Researcher: The target is the TilS substrate binding domain protein from Mycobacterium: MREDTDLIDTIAARALTAAAAGSGLDTAALTALPGPVRRRVIRRWLLAGGATGLTDKQIRGVDALVTDWHGQGGVAVGSASRGQRLFAGRRDCVLSLRLEPVGKPI

The starting design is a 94-residue minibinder: MSPMEKFVDGLKKMYKKFVKAAKKIAKDPNLSPATKKKKLRDAREDFNDKASYYIENFFDALNDPDLDDLEDAYKKSVYKEAGKFYKKMKKLVS

Predicted complex (target, then binder):
Amino acid sequence: MREDTDLIDTIAARALTAAAAGSGLDTAALTALPGPVRRRVIRRWLLAGGATGLTDKQIRGVDALVTDWHGQGGVAVGSASRGQRLFAGRRDCVLSLRLEPVGKPI
Amino acid sequence: MSPMEKFVDGLKKMYKKFVKAAKKIAKDPNLSPATKKKKLRDAREDFNDKASYYIENFFDALNDPDLDDLEDAYKKSVYKEAGKFYKKMKKLVS
């Protein structure tokens, strides 16, 4: 029996390339994707950017920046870099990923 | 103060900074209305990003999945308050 996840992963890899906007992702290209494919693209993008310990909640949070955008804040995810986390955010129509030190803002 | 009280106090201070910055933008005589609107949008989104990171770091340190709904409630509350104030300031510049 063939696993549907292998097909979705193949489609997501191609869709990731197509949605690339520099180091970020074009949200318009992501909006056009079926939900399962779109979330796999987001996961691949986060992993490629160095994310660790990704949870379904974090992936859904980033997906909401695409599908339910109201100017809300981005999502912090783990990174391999000590004392730092990755932060996935949105400005205009582009998702971005940046490394941020852990600590409270002043 | 307890850790929760310090967290809430920090969040209030961040919000006050946003409010002060937004008022300054709205009343700046050297900025066009279009530039004011763009800067107000950026300030709101910058606050929302900083608040999200602050909230997530606090609740991740507690490491208690039973608090996920409370974490989400804090996020939704600060986005709502910042959104309301942003709209109030945007009305002043139109």
């Amino acid at each position: 029996m063939r696993e549907d996840t292998d097909l979705i992963d193949t489609i997501a890899a191609r869709a990731l390339t197509a949605a690339a906007a520099g180091s970020g992702l074009d949200t318009a290209a992501l909006t056009a994707l079926p939900g399962p494919v779109r979330r796999r693209v987001i996961r691949r993008w986060l992993l490629a950017g160095g994310a660790t310990g990704l949870t379904d909640k974090q992936i859904r949070g980033v997906d909401a920046l695409v599908t339910d955008w109201h100017g809300q804040g981005g999502v912090a995810v783990g990174s391999a870099s000590r004392g730092q986390r990755l932060f996935a955010g949105r400005r205009d129509c582009v998702l971005s990923l940046r490394l941020e030190p852990v600590g409270k803002p002043i | 103060m307890s850790p929760m009280e310090k967290f809430v106090d920090g969040l209030k201070k961040m919000y006050k900074k946003f409010v002060k910055a937004a008022k300054k933008i709205a009343k700046d005589p050297n900025l066009s209305p279009a530039t004011k609107k763009k800067k107000l949008r950026d300030a709101r989104e910058d606050f929302n990003d900083k608040a999200s990171y602050y909230i997530e770091n606090f609740f991740d340190a507690l490491n208690d999945p039973d608090l996920d709904d409370l974490e989400d409630a804090y996020k939704k509350s600060v986005y709502k308050e910042a959104g309301k104030f942003y709209k109030k300031m945007k009305k002043l510049v139109s």

How does it sit?

Modeller: All the structures and outcomes here are computed, and none is measured. The binder's second helix lies along the target's Trp69 to Ala76 stretch. On that helix, Asp49 pairs with target Arg91, while Tyr53 rests against target Ala76, Arg85, Phe87, Glu100 and Pro101. The third helix sets Tyr79 against the target's glycine-rich loop and offers acidic side chains to target Lys57.

Researcher: The first trial edits the binder with Tyr15Phe/Glu45Tyr. Tyr15, in helix one, has no steady target contact, and Glu45, in helix two, lies against target Trp69 and Arg91. What happens?

Modeller: A large predicted gain, and this becomes the working design. Tyr45 keeps those neighbours and adds target Gly71, though binder Arg44 loses its hydrogen bond to the target's His70 backbone. Phe15 stays off the interface. The broad ring probably covers the loop better, but the two edits can't be separated.

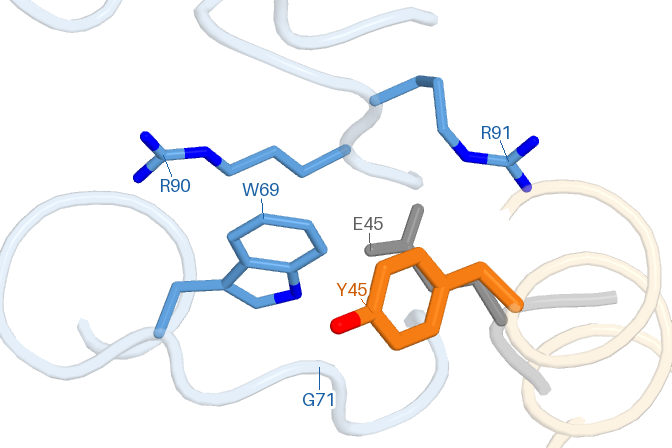
Glu45Tyr near target Trp69, Gly71, Arg90 and Arg91, with the old side chain gray, the new one orange and target residues blue. These views use one predicted model apiece and draw its polar contacts as dashes; the text counts only contacts that most of the models share.

Researcher: What about Asn48Ala/Asp49Glu in helix two? Asn48 hydrogen-bonds to the target's Gly71 backbone. Asp49 bonds to the Gly74 backbone, touches Phe87 and pairs with Arg91.

Modeller: The modelled interaction gets much weaker, with no reliable placement of the binder. Alanine lacks the hydrogen-bonding amide, and glutamate may be too long for aspartate's niche.

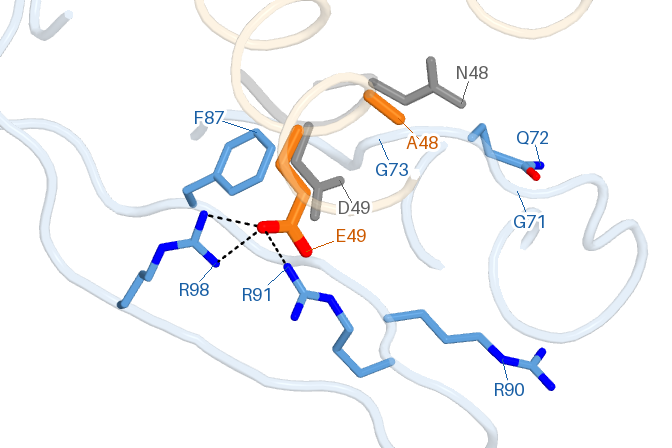
Asn48Ala/Asp49Glu beside target Gly71 to Gly73, Phe87 and Arg91.

Researcher: Next is Met14Asp/Asn48Leu. Met14, in helix one, only grazes target Ile106, and Asn48 has its bond to Gly71.

Modeller: It comes out far behind in the prediction, and the pose is uncertain. Leucine, like alanine, cannot make that side-chain bond. A charge at position 14 might also unsettle the binder's fold.

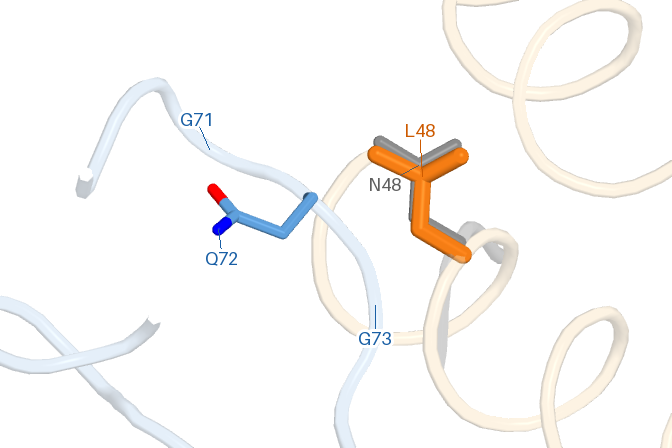
Asn48Leu beside target Gly71, Gln72 and Gly73.

Researcher: And Asp49Leu/Tyr53His? Asp49 holds target Gly74 and Arg91, while Tyr53 fills the patch around Phe87 and bonds to the Glu100 and Pro101 backbone.

Modeller: The predicted effect is strongly negative, leaving no trustworthy pose. Leucine has neither charge nor hydrogen-bonding groups, and histidine is smaller and more polar than tyrosine. Either could be responsible.

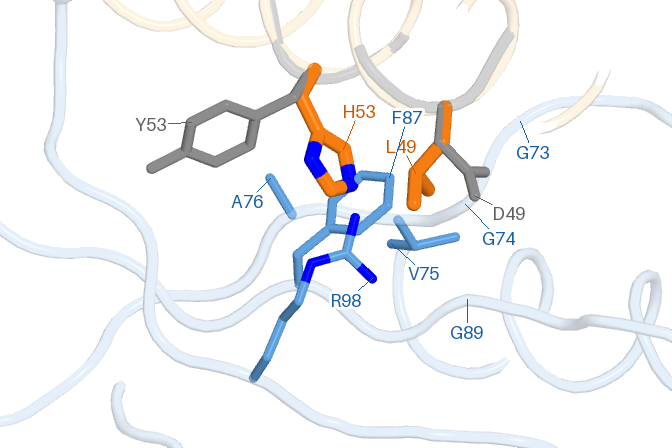
Asp49Leu/Tyr53His laid onto the earlier pose, near target Gly74, Ala76 and Phe87.

Researcher: How does Asp46Leu/Tyr79Arg fare? In the working design, Asp46 of helix two pairs with target Arg91. Tyr79 lies on target Gln72 and Gly73, bonding to the latter's backbone.

Modeller: A large predicted loss, without a dependable pose. Leucine gives up the salt bridge, and flexible arginine may cover the loop less well than a flat ring.

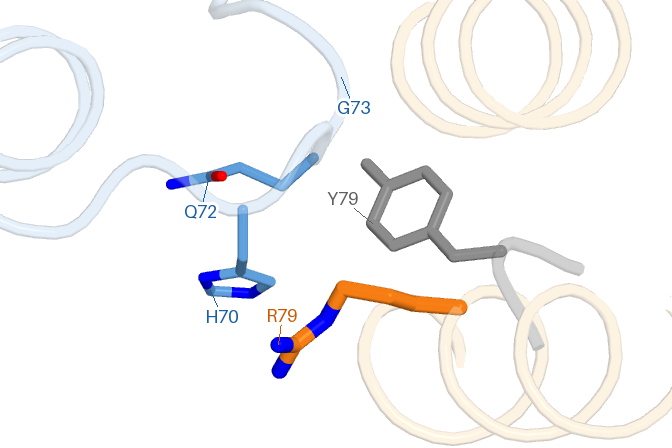
Tyr79Arg beside target His70, Gln72 and Gly73.

Researcher: Then Tyr45Asp/Tyr79Ala. Tyr45 covers target Trp69, Gly71 and Arg91, and Tyr79 sits on Gln72 and Gly73.

Modeller: This falls far behind in the prediction, and the binder shifts. Asp45 forms a salt bridge with Arg91 but leaves Trp69 and Gly71, while Ala79 touches Gly71 and Gln72. Binder Asp49 and Asp60 gain salt bridges to target Arg98 and Lys57, but binder Tyr53 leaves Phe87 and Arg41 loses target Asp92. New charge pairs apparently don't replace the lost packing.

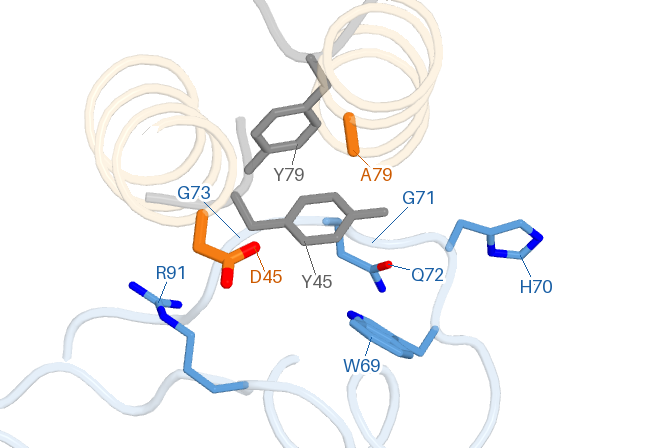
Tyr45Asp/Tyr79Ala around target Trp69 to Gly73 and Arg91.

Researcher: What of Asp46Pro/Glu56Lys, both in helix two? Asp46 pairs with target Arg91, and Glu56 hydrogen-bonds to the backbone of target Ala76, on a strand.

Modeller: The modelled interaction weakens sharply, and no pose is convincing. Proline may disrupt the helix, while lysine cannot accept a hydrogen bond and brings positive charge near target Arg85.

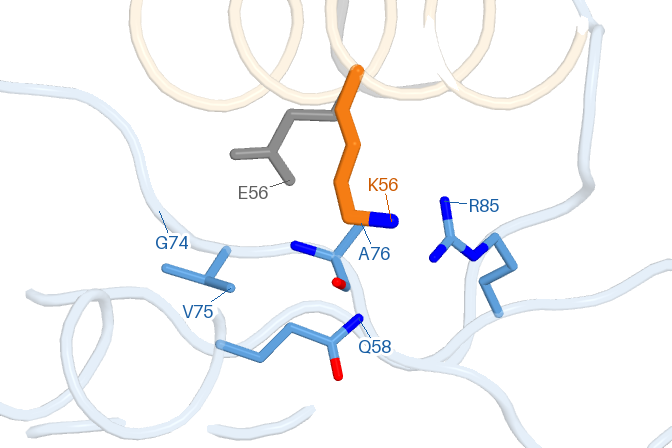
Glu56Lys laid onto the earlier pose, near target Val75, Ala76 and Arg85.

Researcher: Consider Asp46Glu/Asp60Gln, on the same helix. These aspartates form salt bridges with target Arg91 and Arg85, respectively.

Modeller: The prediction is essentially unchanged, so the working design stays. Glu46 keeps its bridge, and Gln60 rests against Arg85 without one. Position 46 seems to tolerate a longer acid, and the charge at 60 looks dispensable.

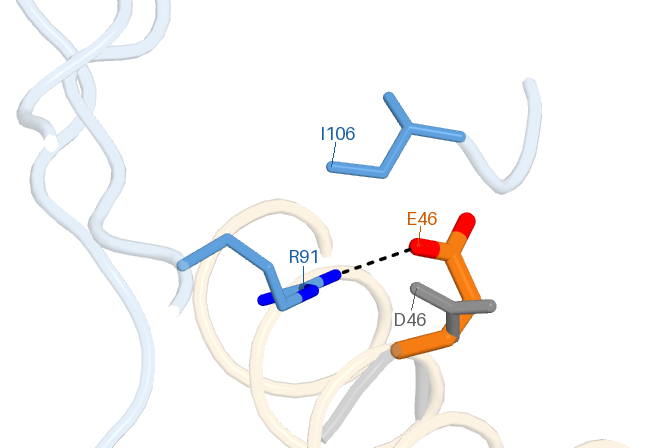
Asp46Glu with target Arg91 and Ile106.

Researcher: And Lys17Leu/Glu56Leu? Lys17, in helix one, just brushes target Ile106, and Glu56 bonds to Ala76.

Modeller: The predicted loss is large, and the binder finds no clear placement. Leucine at 56 would leave the strand's backbone without its polar partner, though Leu17 may contribute too.

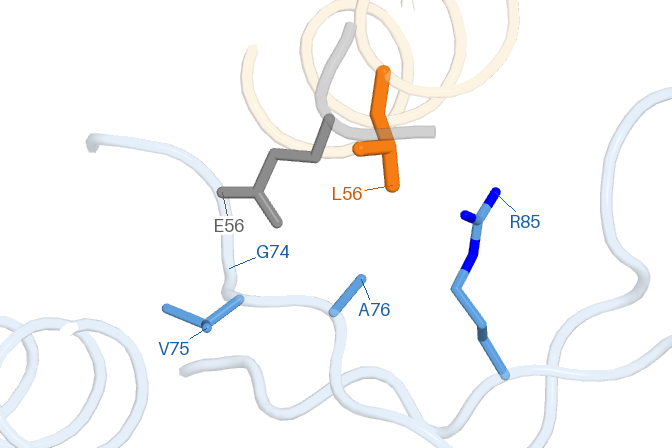
Glu56Leu beside target Gly74 to Ala76 and Arg85.

Researcher: Now Asp49Asn/Lys50Gln, in helix two. Asp49 contacts target Gly74, Phe87 and Arg91, and Lys50 leans on Ile106.

Modeller: The predicted effect is strongly negative. Asn49 keeps Gly74 and Phe87, and Gln50 keeps Ile106, but position 49 no longer pairs with Arg91. Binder Tyr45 also loses Arg91, while Glu56 gains packing on target Ala76. This suggests that 49 needs charge as well as shape, although Gln50 isn't tested alone.

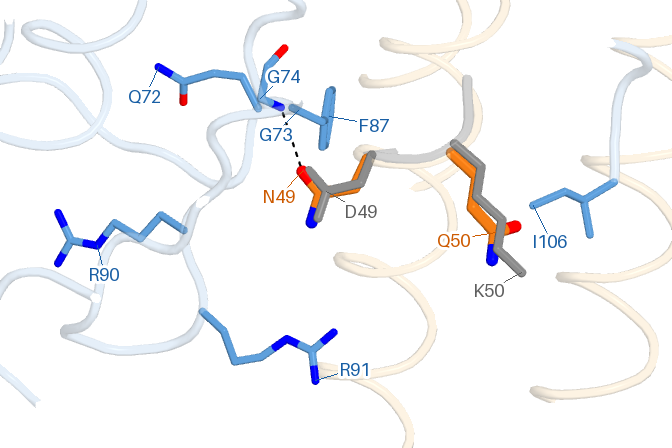
Asp49Asn/Lys50Gln near target Gly74, Phe87, Arg91 and Ile106.

Researcher: What about Lys50Leu/Glu71Pro? Lys50 touches target Ile106, and the binder's Glu71, in helix three, pairs with target Lys57.

Modeller: It lands well behind in the prediction, by a large margin and with no reliable pose. Proline removes the charge and may bend the helix, which obscures whatever Leu50 does.

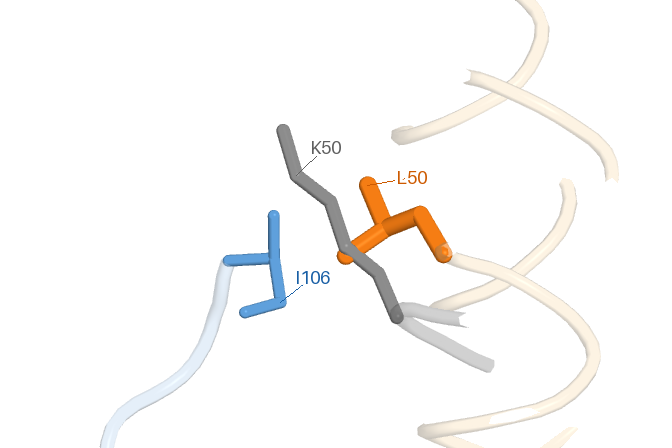
Lys50Leu laid onto the earlier pose, beside target Ile106.

Researcher: Next, Ser52Ala/Tyr53Phe in helix two. Ser52 touches target Gly73 and bonds to the Gly74 backbone. Tyr53 fills the Phe87 patch, bonding to the Glu100 and Pro101 backbone.

Modeller: The modelled interaction gets stronger, and both edits enter the working design. Those hydrogen bonds go, but Ala52 still touches Gly73 and Phe53 keeps all the ring's packing. Binder Glu56 and Asn57 gain contact with target Val75 and Val102, respectively. Shedding the hydroxyls may let the helix settle closer, and alanine suits helices.

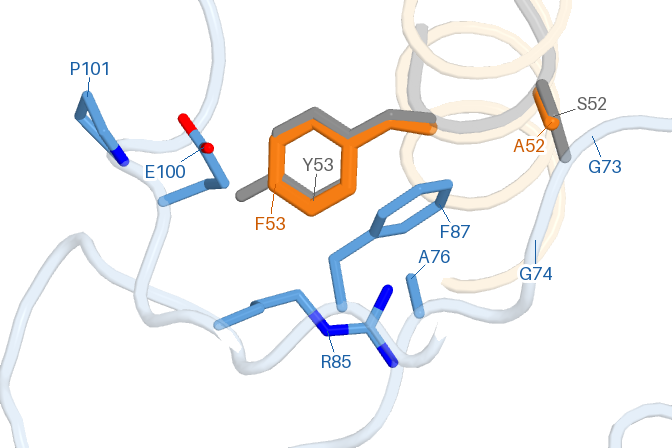
Ser52Ala/Tyr53Phe among target Gly73, Gly74, Ala76, Phe87, Glu100 and Pro101.

Researcher: How about Asp68Glu/Glu71Tyr in helix three? Both original acids form salt bridges with target Lys57.

Modeller: A predicted loss. Glu68 keeps its bridge, whereas Tyr71 merely lies against the lysine. The missing charge is the likelier cause.

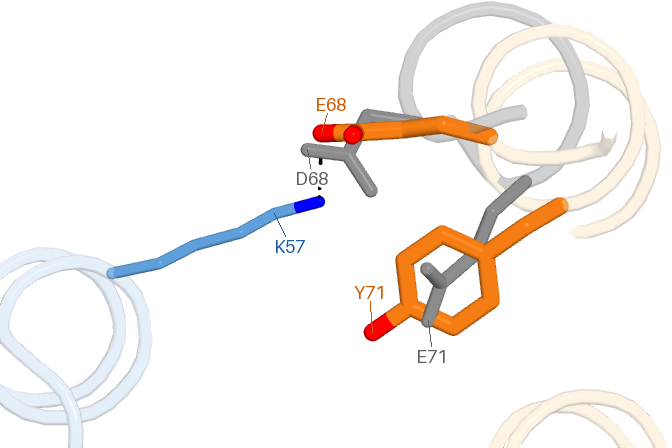
Asp68Glu/Glu71Tyr around target Lys57.

Researcher: And Asp9Lys/Glu56Gln? Asp9, in helix one, makes no lasting target contact. Glu56 rests on target Val75 and Ala76, bonding to the latter's backbone.

Modeller: This comes out ahead in the prediction and becomes the working design. Gln56 keeps those contacts and adds a bond to the target's Gly74 backbone. An amide can both donate and accept hydrogen bonds, unlike lysine's or leucine's side chain, which plausibly suits the exposed backbone. Lys9 stays off the interface, but an indirect contribution remains possible.

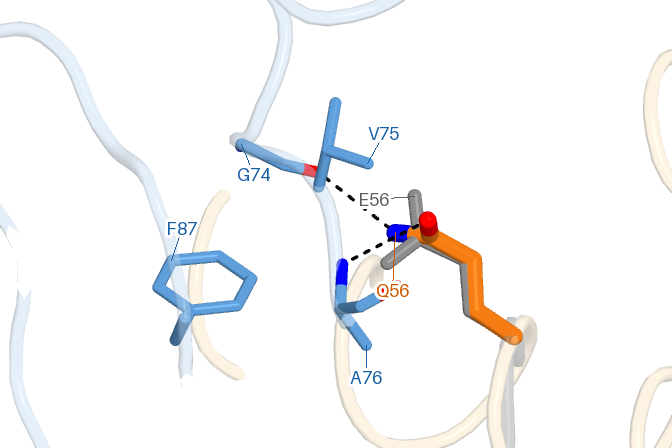
Glu56Gln beside target Gly74 to Ala76 and Phe87.

Researcher: Then Phe53Leu/Asp68Asn. Phe53 touches target Ala76, Arg85, Phe87, Glu100 and Pro101, and Asp68 pairs with Lys57.

Modeller: The modelled interaction gets far weaker. Leu53 reaches only Phe87 and Glu100, and Asn68 hardly meets Lys57. Binder Asn57 and Asp60 also lose their packing on target Val102 and Arg85. Leucine probably underfills the patch, with the lost salt bridge perhaps adding to the cost.

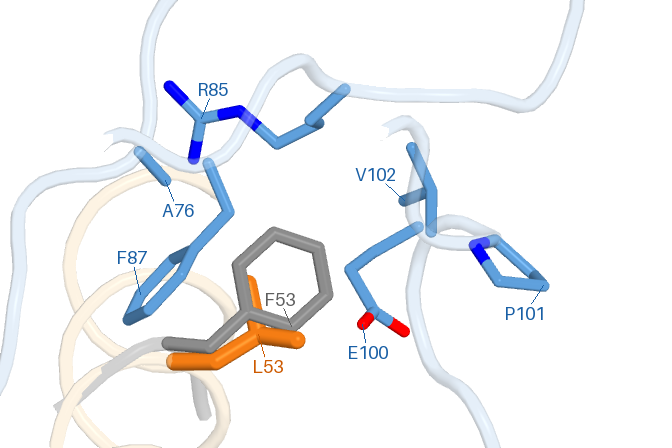
Phe53Leu among target Ala76, Arg85, Phe87 and Glu100 to Val102.

Researcher: What does Asp49Leu/Asp60Gln do? Asp49 contacts target Gly74, Phe87 and Arg91, and Asp60 lies against Arg85 in a salt bridge.

Modeller: The predicted loss is large, with the pose left in doubt. Gln60 appears tolerated in an earlier design, so suspicion falls mainly on Leu49, which cannot bond to Gly74 or pair with Arg91.

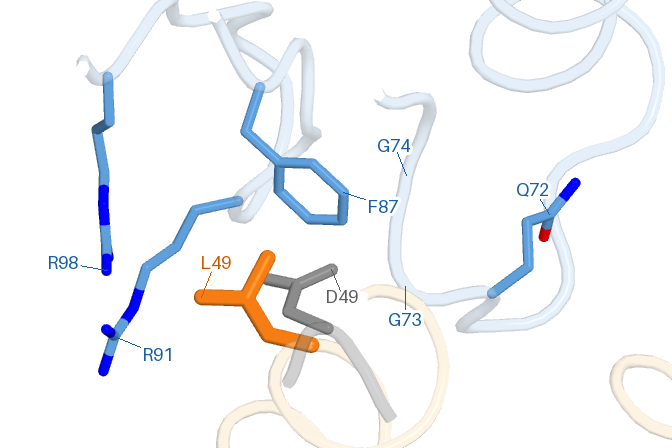
Asp49Leu near target Gly74, Phe87, Arg91 and Arg98.

Researcher: Which design is best overall?

Modeller: The one carrying Asp9Lys/Tyr15Phe/Glu45Tyr/Ser52Ala/Tyr53Phe/Glu56Gln. It comes out far ahead of the start in the prediction, with a confidently modelled interface.

Its sequence is: MSPMEKFVKGLKKMFKKFVKAAKKIAKDPNLSPATKKKKLRDARYDFNDKAAFYIQNFFDALNDPDLDDLEDAYKKSVYKEAGKFYKKMKKLVS

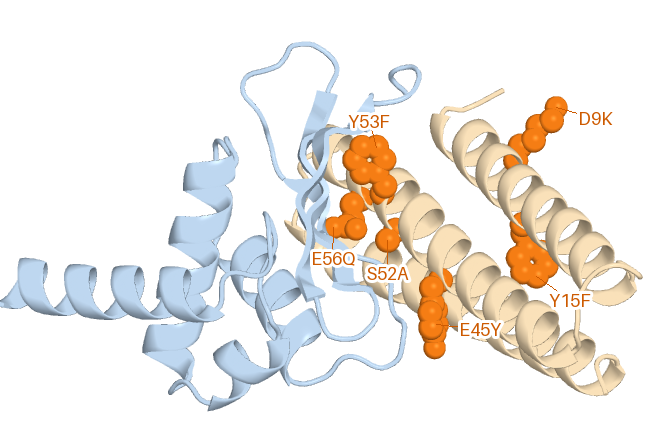
The final complex, with the target pale blue, the binder pale orange and side chains that differ from the start as orange spheres.

Researcher: So what does this target want from a binder?

Modeller: Since the edits come in pairs, individual preferences are inferences. The predictions favor an interface carried by helix two, with aspartate at binder position 49 joining target Gly74, Phe87 and Arg91. They favor phenylalanine at 53 for the patch around Phe87, small alanine at 52, and tyrosines at 45 and 79 against the glycine-rich loop. Amides at 48 and 56 suit the exposed target backbone. Acids at 46, 68 and 71 complement target Arg91 and Lys57, while 60 appears less demanding.

The predictions argue against lengthening or neutralizing Asp49, shrinking the aromatic rings, replacing the backbone-bonding residues at 48 and 56 with leucine, stripping the charges that face Lys57, and putting proline in the interface helices.